The target was a BolA-like protein from Dikarya.

Target sequence: MASQTPIEDAIRQKITAALKPTTLDIHNDSHLHAHHEPMQGVTSKETHFRVIITSESFQSKMQAARHRLVYSLLKDELAQEGGIHALQLRTMTPEEEAKRKAQEAEAE

Starting nanobody sequence: QLQLVETGGGLVKPGGSLRLSCVVSGFTIGDYQMAWVRQAPGKELEWVSSIFVFLEITYYEDSVKGRFTISTDNAKNTLYLQMSSLKPEDTAVYYCARPSFDGPFGFYWGQGTQVTVSS

A model of the two together, with the target as the first chain:
């Protein structure tokens, strides 16, 4: 049986293989952008994603380089019909993730 | 400091055209996904169009396909939305955005520009 989430599966597989992330959170937000009544016969719901990636592979890379790397890894999913239309990224090293968590704890 | 400034909105009759512009500072638009999003009165935010410039990939929501064209002038660090065959349903505040997990509500945003399509 084919996967019910082939785009999410591809994101997970490709990012894991290339970046060996210590955090990989993939959120499909496509339902938040369906501002119409439910459509019968429409099954593709994998067009809008938020993805959080923590990887040592991002060390010494500026945010622009990290984004270009991720977009390039997912080129096929960005280019295909019914693929990713919108991709919101958070890219961190483990050190940056720890700093963010410390700052969030202070703000509470 | 990131700044996105939209211009080009206004009042237009159905069937008319407008070109929206967004001048960006603080980052190079060609390195990121850029987007136009809109919010009509009393409605949730709707993605209109996006572009990955260095991959040459563009997307349009079905309701605007064939009528709207997203483009950039990388030398001016400016994003455009050419809108034609405008309909009353296109009435909204249009925002230039960089999709990002770290921005407010998932984007770095401009202040928006009002587009009103009315007889």
């Amino acid at each position: 049986m084919a996967s019910q989430t082939p785009i999410e599966d591809a994101i997970r597989q490709k990012i894991t293989a290339a970046l060996k992330p210590t955090t990989l959170d993939i959120h499909n937000d496509s339902h938040l952008h369906a501002h119409h009544e439910p459509m019968q016969g429409v099954t593709s719901k994998e067009t809008h994603f938020r993805v959080i990636i923590t990887s040592e592979s991002f060390q010494s890379k500026m945010q622009a380089a990290r984004h270009r790397l991720v977009y390039s890894l997912l080129k096929d999913e960005l280019a295909q019909e019914g693929g990713i239309h919108a991709l919101q990224l958070r890219t961190m090293t483990p050190e940056e993730e720890a700093k963010r968590k410390a700052q969030e704890a202070e703000a509470e | 400091q990131l700044q996105l400034v939209e211009t080009g909105g206004g009042l237009v009759k159905p069937g008319g055209s407008l070109r929206l512009s967004c001048v960006v500072s603080g980052f190079t638009i060609g390195d990121y996904q850029m987007a136009w999003v809109r919010q009509a009165p009393g409605k949730e935010l709707e993605w209109v169009s996006s572009i990955f410039v260095f991959l040459e990939i563009t997307y349009y929501e079905d309701s605007v396909k064939g009528r709207f064209t997203i483009s950039t002038d990388n030398a001016k660090n400016t994003l455009y939305l050419q809108m034609s065959s405008l309909k009353p349903e296109d009435t909204a505040v249009y925002y230039c955005a960089r999709p990002s997990f770290d921005g407010p509500f998932g984007f770095y945003w401009g202040q928006g520009t009002q587009v009103t399509v009315s007889s």

Every complex described here was modelled, and every binding outcome was a prediction rather than a measurement.

Candidate 1 combined G30D (CDR1), E56G (CDR2), and F105N and F107L (CDR3). G30 had grazed target R68, both phenylalanines had grazed target Q88, and E56 had no lasting contact. According to the structural model, binding was essentially unaffected, so the starting design remained the incumbent. D30 formed a salt bridge with target R68, perhaps offset by the lost Q88 contacts.

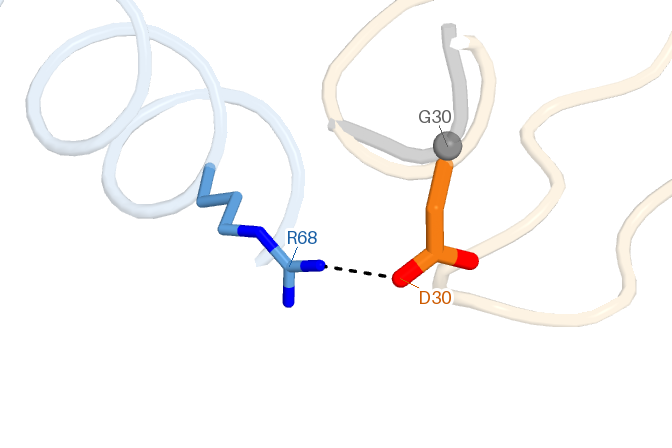
G30D beside target R68, with the old side chain gray, the new one orange and target residues blue. Only one of the repeated predictions is pictured each time, with dashes for its possible hydrogen bonds; only those that persist from model to model count as bonds in the text.

Candidate 2 carried F54H in CDR2, where F54 had rested against target R68 and Y71. Next to the incumbent, it was predicted to bind about equally well and was not kept. H54 retained only R68, suggesting that this position's Y71 contact was dispensable.

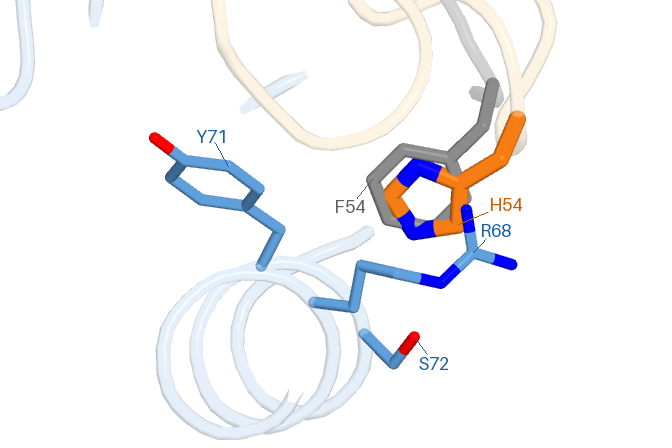
F54H with target R68, Y71 and S72.

Candidate 3 carried F101V in CDR3, where F101 had covered target strand residues R50, V51, I52, L89 and R90. It was expected to improve binding and became the incumbent. V101 traded target V51 for Q88 and formed a backbone-to-backbone hydrogen bond with L89. The smaller, β-branched residue probably let the loop pair with that strand.

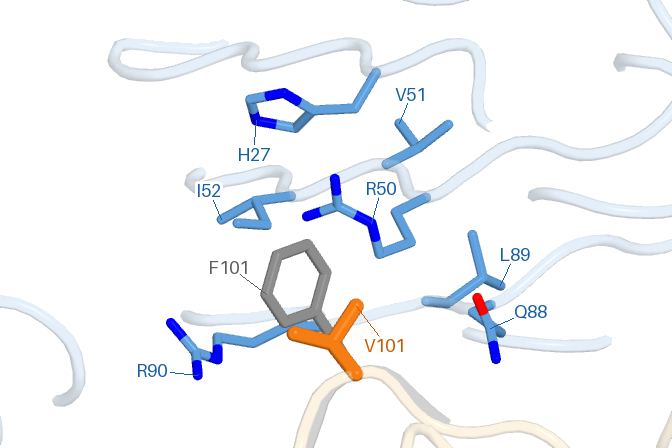
F101V with target R50, I52, Q88, L89 and R90.

Candidate 4 carried D102Q in CDR3, where D102 had formed salt bridges with target R90 and R100. Our calculations indicated that it strongly disfavored complex formation. Q102 only brushed R90, and binder Y32 lost its hydrogen bond to target A64. A neutral amide apparently could not replace the charge.

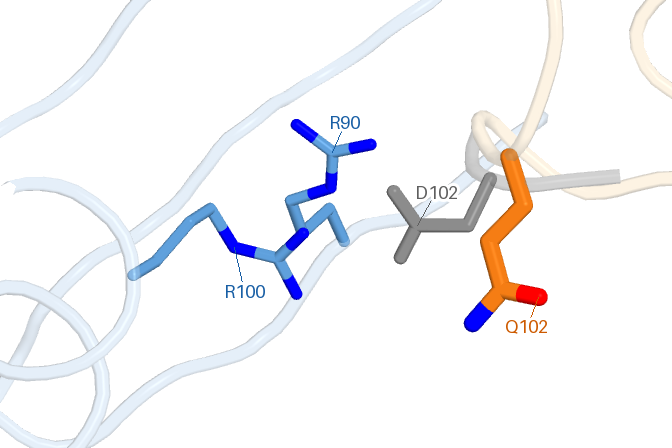
D102Q with target R90 and R100.

Candidate 5 carried F52Y in CDR2, where F52 had nestled against target Y71, L78 and L87. Were it adopted, the model predicted, the target would be held far more weakly. Y52 lost L87, and several CDR1 contacts disappeared. The added hydroxyl probably fitted this hydrophobic patch poorly.

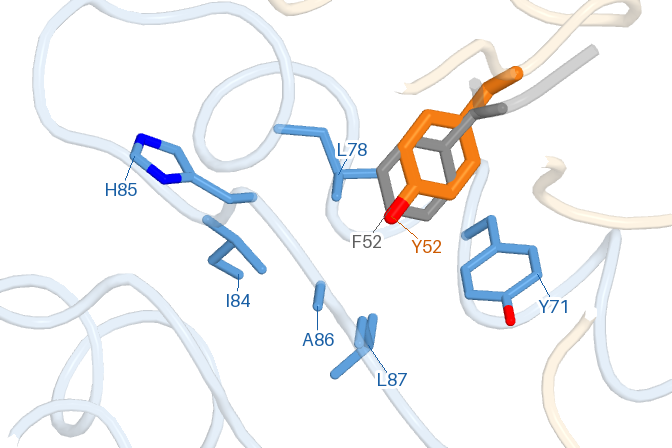
F52Y with target Y71, L78 and L87.

Candidate 6 carried D102G, replacing the aspartate paired with target R90 and R100. The takeaway was that predicted binding deteriorated sharply. G102 made no lasting contact. With glutamine and glycine both faring badly, the lost salt bridges were the likely cause.

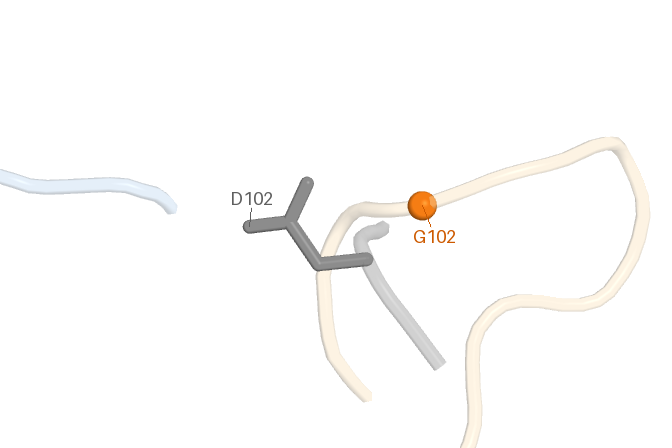
D102G, with the old binder laid onto the new pose.

Candidate 7 combined F54I, L55K and Y59E in CDR2 with P99L in CDR3. On the target, F54 had contacted R68, L55 had contacted Y71 and K75, Y59 had met H85, and P99 had met Q88. According to the structural model, the set greatly decreased binding. No reliable pose emerged, so contacts could not explain the loss.

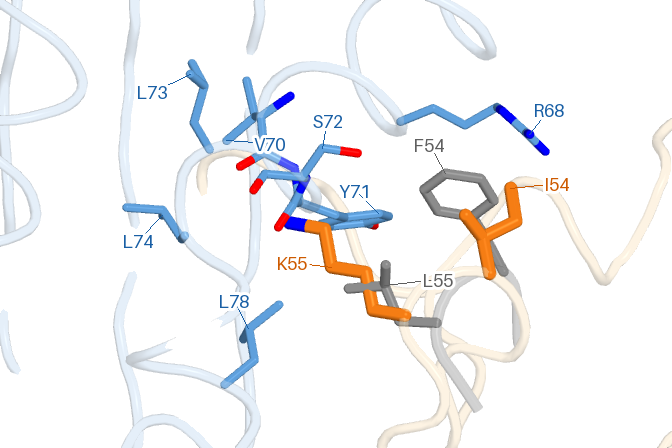
L55K and F54I laid onto the earlier pose, near target R68, Y71 and S72.

Candidate 8 combined D31A (CDR1), F52Y, Y59R and S100A (CDR3). D31 had touched target A64 and paired with R68, F52 and Y59 had covered the target's L87 patch and H85, and S100 had grazed target Q88 and L89. Next to the incumbent, the variant was predicted to bind worse. The pose shifted, and R59 hydrogen-bonded to target H85 and the Q80 backbone. Those gains apparently did not offset losses that included the R68 salt bridge and L87 packing.

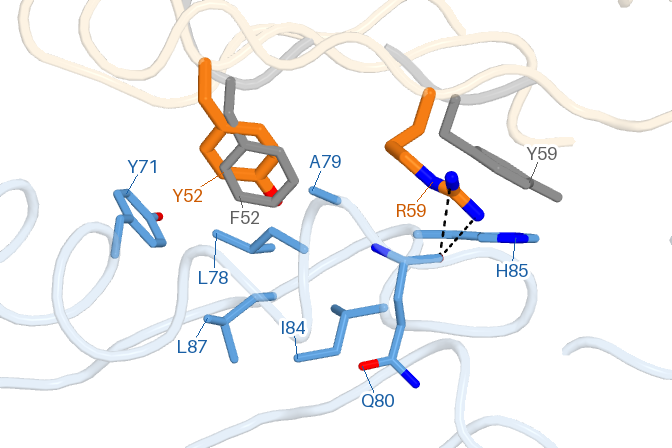
F52Y and Y59R with target Y71, L78, Q80 and H85.

Candidate 9 carried Y59L, replacing the ring that lay against target H85. It was expected to weaken binding. L59 only skimmed target L78, A79 and I84, while binder framework residue W47 exchanged target H33 and H48 for H85. The flat ring may have helped seat both residues.

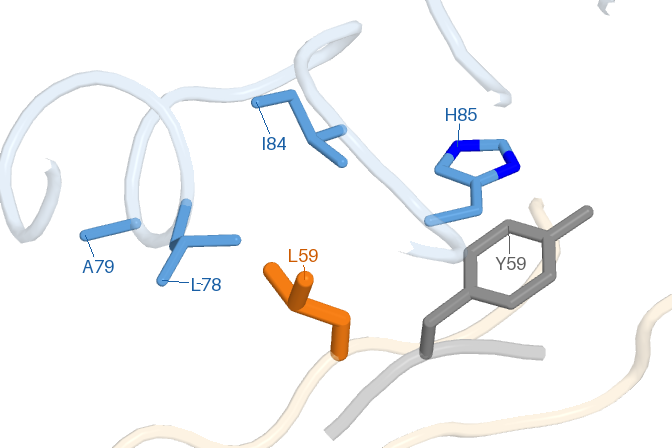
Y59L with target L78, A79, I84 and H85.

Candidate 10 carried F107G, at a residue that had only grazed target Q88. Our calculations indicated that it strongly disfavored complex formation. G107 made no lasting contact, but so small a contact loss hardly explained the result. Since leucine had been tolerated within candidate 1, a bulky side chain here might support the shape of CDR3.

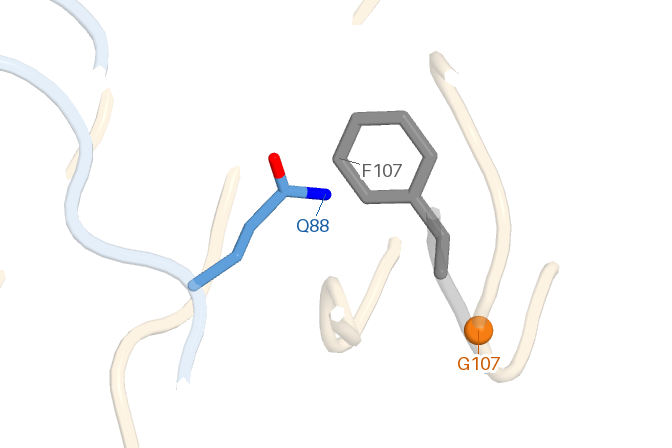
F107G with target Q88.

Candidate 11 combined L55F, Y59F, F105M and F107P. L55 had contacted target Y71 and K75, Y59 target H85, and both phenylalanines, lightly, target Q88. If it were adopted, the predicted grip on the target would be far weaker. F55 and F59 gained contacts, but binder D102 lost target R100, and binder P99 and G106 lost target Q88. Proline may have distorted CDR3, although its effect was not isolated.

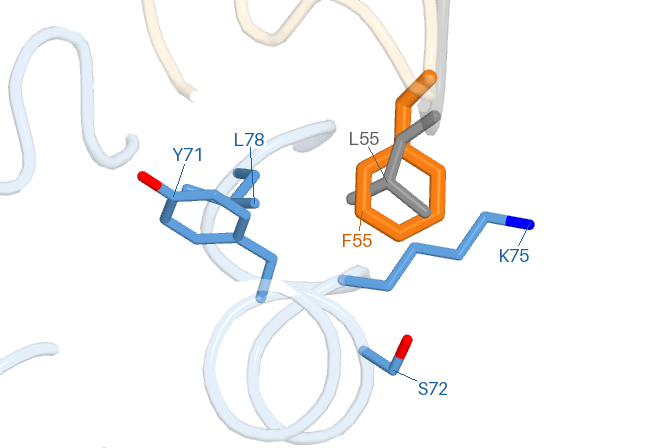
L55F with target Y71, S72, K75 and L78.

Candidate 12 repeated F54H, now alongside V101, with F54 touching only target R68. The takeaway was that predicted binding improved, and it became the incumbent. H54 also lay against R68, so the contacts explained neither the gain nor the difference from candidate 2. The mutation's value apparently depended on its background.

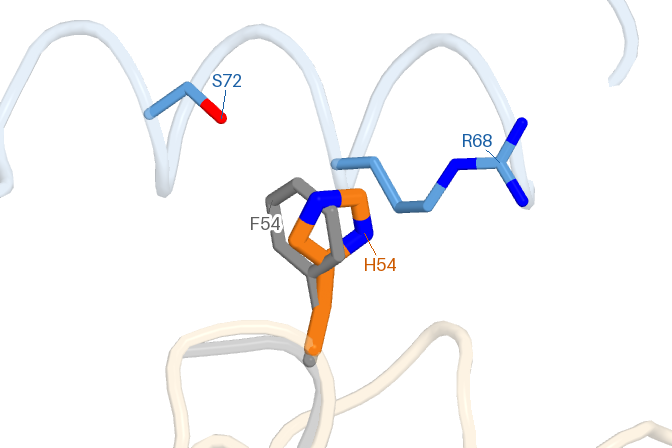
F54H with target R68 and S72.

Candidate 13 combined T28P and G30I in CDR1 with E56G and F105N. Of the old residues, only F105 had reached the target, lightly, at Q88. According to the structural model, the set increased binding, and all four mutations were carried forward. P28 settled against target A64, I30 brushed target R68, and binder D31 gained a backbone-to-backbone hydrogen bond with R68. Contacts at 56 and 105 were unchanged. A better-seated CDR1 was plausible, but no single mutation could be credited.

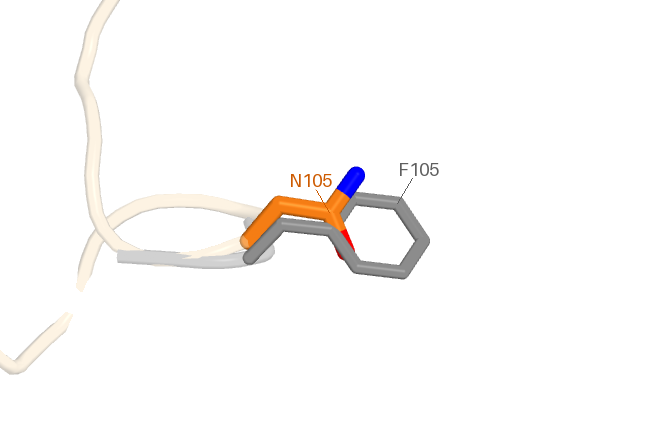
Close-up of F105N.

Candidate 14 combined I30D, H54F, G56E and V101F. I30 had brushed target R68, H54 had touched it and by now hydrogen-bonded to target S72, G56 had no partner, and V101 had paired with target L89. Next to the incumbent, the variant was predicted to bind far worse. D30 gained a salt bridge to R68, but the S72 and L89 hydrogen bonds vanished along with several CDR1 contacts, probably outweighing it.

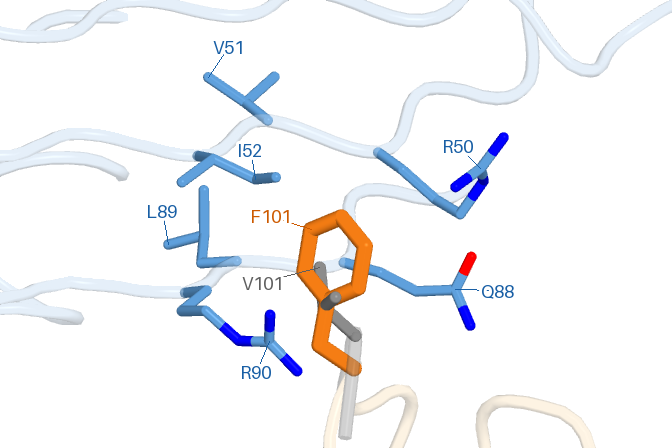
V101F with target R50, I52, L89 and R90.

Candidate 15 combined P28S, S100G, V101F and D102G. P28 had touched target A64, S100 and V101 had lain along the target's L89 strand, and D102 had bridged target R90 and R100. The set was expected to weaken binding greatly. The G100 backbone bonded to target Q88, but S28 and G102 lost their partners and F101 lacked the L89 hydrogen bond. The earlier single mutations pointed to 101 and 102 as likely contributors.

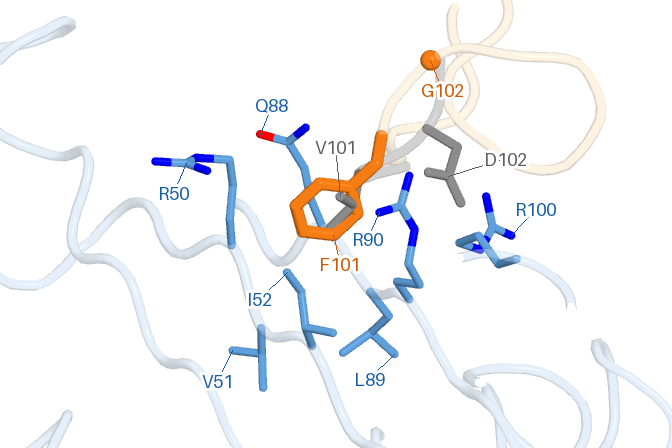
V101F and D102G with target R50, L89, R90 and R100.

Candidate 16 carried Q33M in CDR1, where Q33 had hydrogen-bonded to the backbone of target H85 and L87. Our calculations indicated that it strongly disfavored complex formation. M33 packed against target Y71, A86 and L87, with a backbone hydrogen bond to Y71, while binder F52 lost L87. Methionine probably left the target's polar backbone groups unsatisfied.

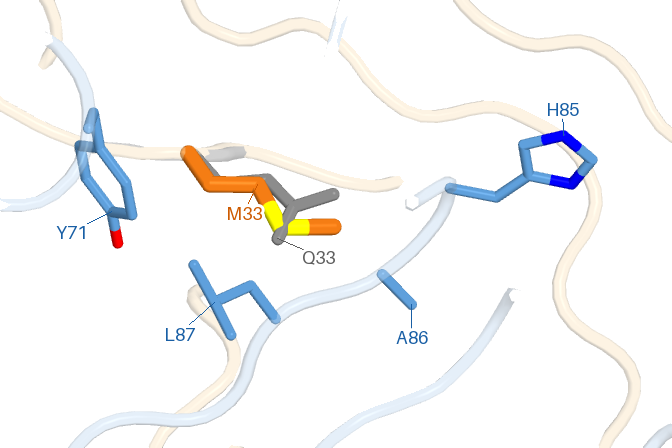
Q33M with target Y71, H85, A86 and L87.

Candidate 17 combined Y32R (CDR1), F52S, Y59S and N105S. Y32 had engaged target A64 and H67, F52 the hydrophobic patch, Y59 target H85, and N105, faintly, target Q88. Were it adopted, the target would be held far more weakly, the model predicted. The binder could not be placed with confidence. Removing three aromatic side chains may have stripped away too much packing surface.

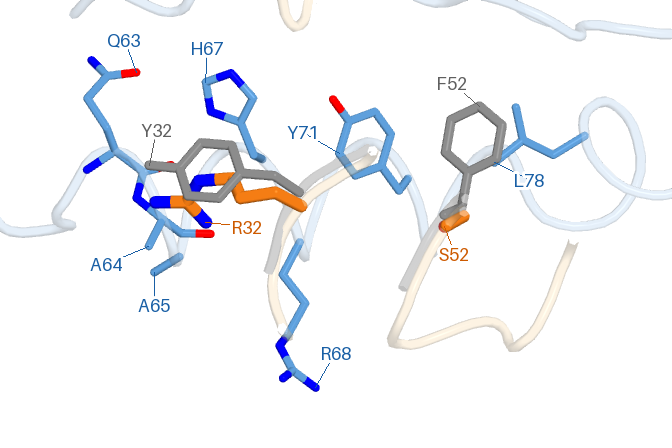
F52S and Y32R laid onto the earlier pose, near target A64, H67, Y71 and L78.

Candidate 18 combined P28V, L55Y, V101Y and G106S (CDR3). P28 had touched target A64 and L55 target Y71 and K75, while the V101 and G106 backbones had bonded to target L89 and Q88, respectively. The takeaway was a steep deterioration in predicted binding. V28 lost A64, Y55 added target S72, and S106 kept its bond. Y101 hydrogen-bonded to target R50 but lost L89, and binder D102 lost target R100. A large ring at 101 may again have hindered strand pairing.

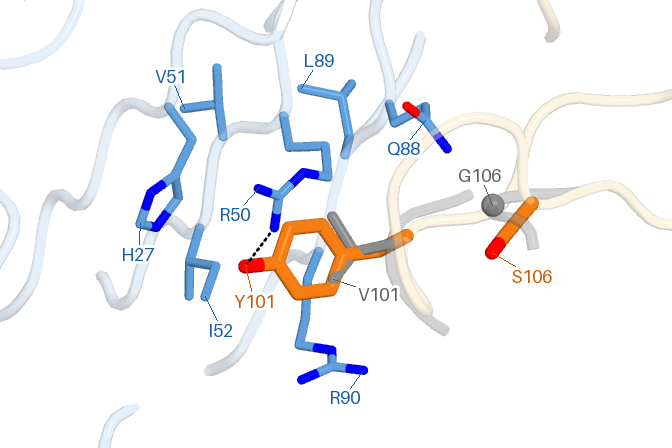
V101Y and G106S with target R50, Q88, L89 and R90.

Candidate 19 repeated Y59L in the newer incumbent, where Y59 still lay against target H85. According to the structural model, it greatly decreased binding. L59 moved to target G83, and binder P28, D31 and Y32 each lost an interaction. In both backgrounds leucine gave up H85, which probably unsettled the wider interface.

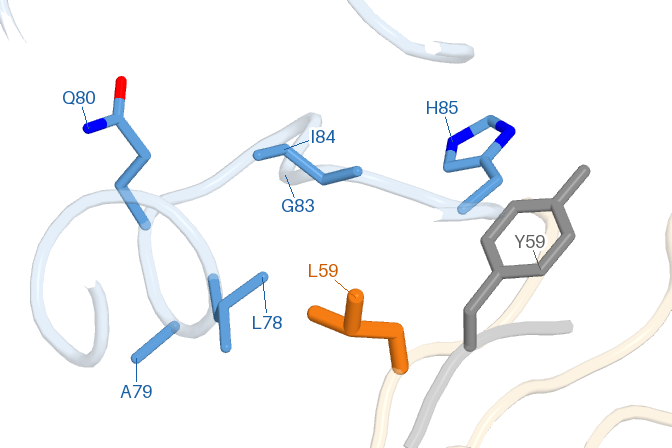
Y59L with target G83, I84 and H85.

The best design overall was candidate 13, carrying T28P, G30I, F54H, E56G, F101V and F105N. It was predicted to bind far better than the start, with a confidently modelled interface.

Final sequence: QLQLVETGGGLVKPGGSLRLSCVVSGFPIIDYQMAWVRQAPGKELEWVSSIFVHLGITYYEDSVKGRFTISTDNAKNTLYLQMSSLKPEDTAVYYCARPSVDGPNGFYWGQGTQVTVSS

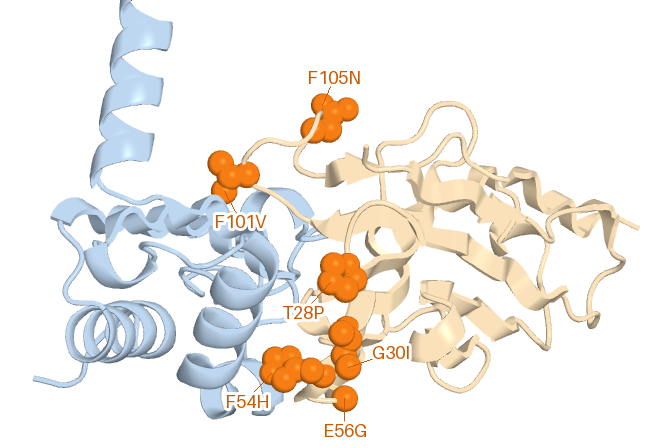
The final complex, with the target pale blue, the binder pale orange and side chains that differ from the start as orange spheres.

Along the target's strands, the predictions favored a compact valine at binder position 101, pairing with the backbone of target L89, and an aspartate at 102 for target R90 and R100. They also favored a glutamine amide at 33 for the backbone of target H85 and L87, phenylalanine at 52 for the hydrophobic patch of target Y71, L78 and L87, and an aromatic ring at 59 against target H85. Along the target helix from A64 to S72, the preferred binder offered P28, acidic D31, aromatic Y32 and polar H54, although only the last was tested alone.

The predictions argued against removing the charge at 102, a large ring at 101, a hydroxyl on the ring at 52, methionine at 33, leucine at 59, and glycine or possibly proline at 107. Extra packing or a new salt bridge did not improve predicted binding when it came with the loss of these core interactions.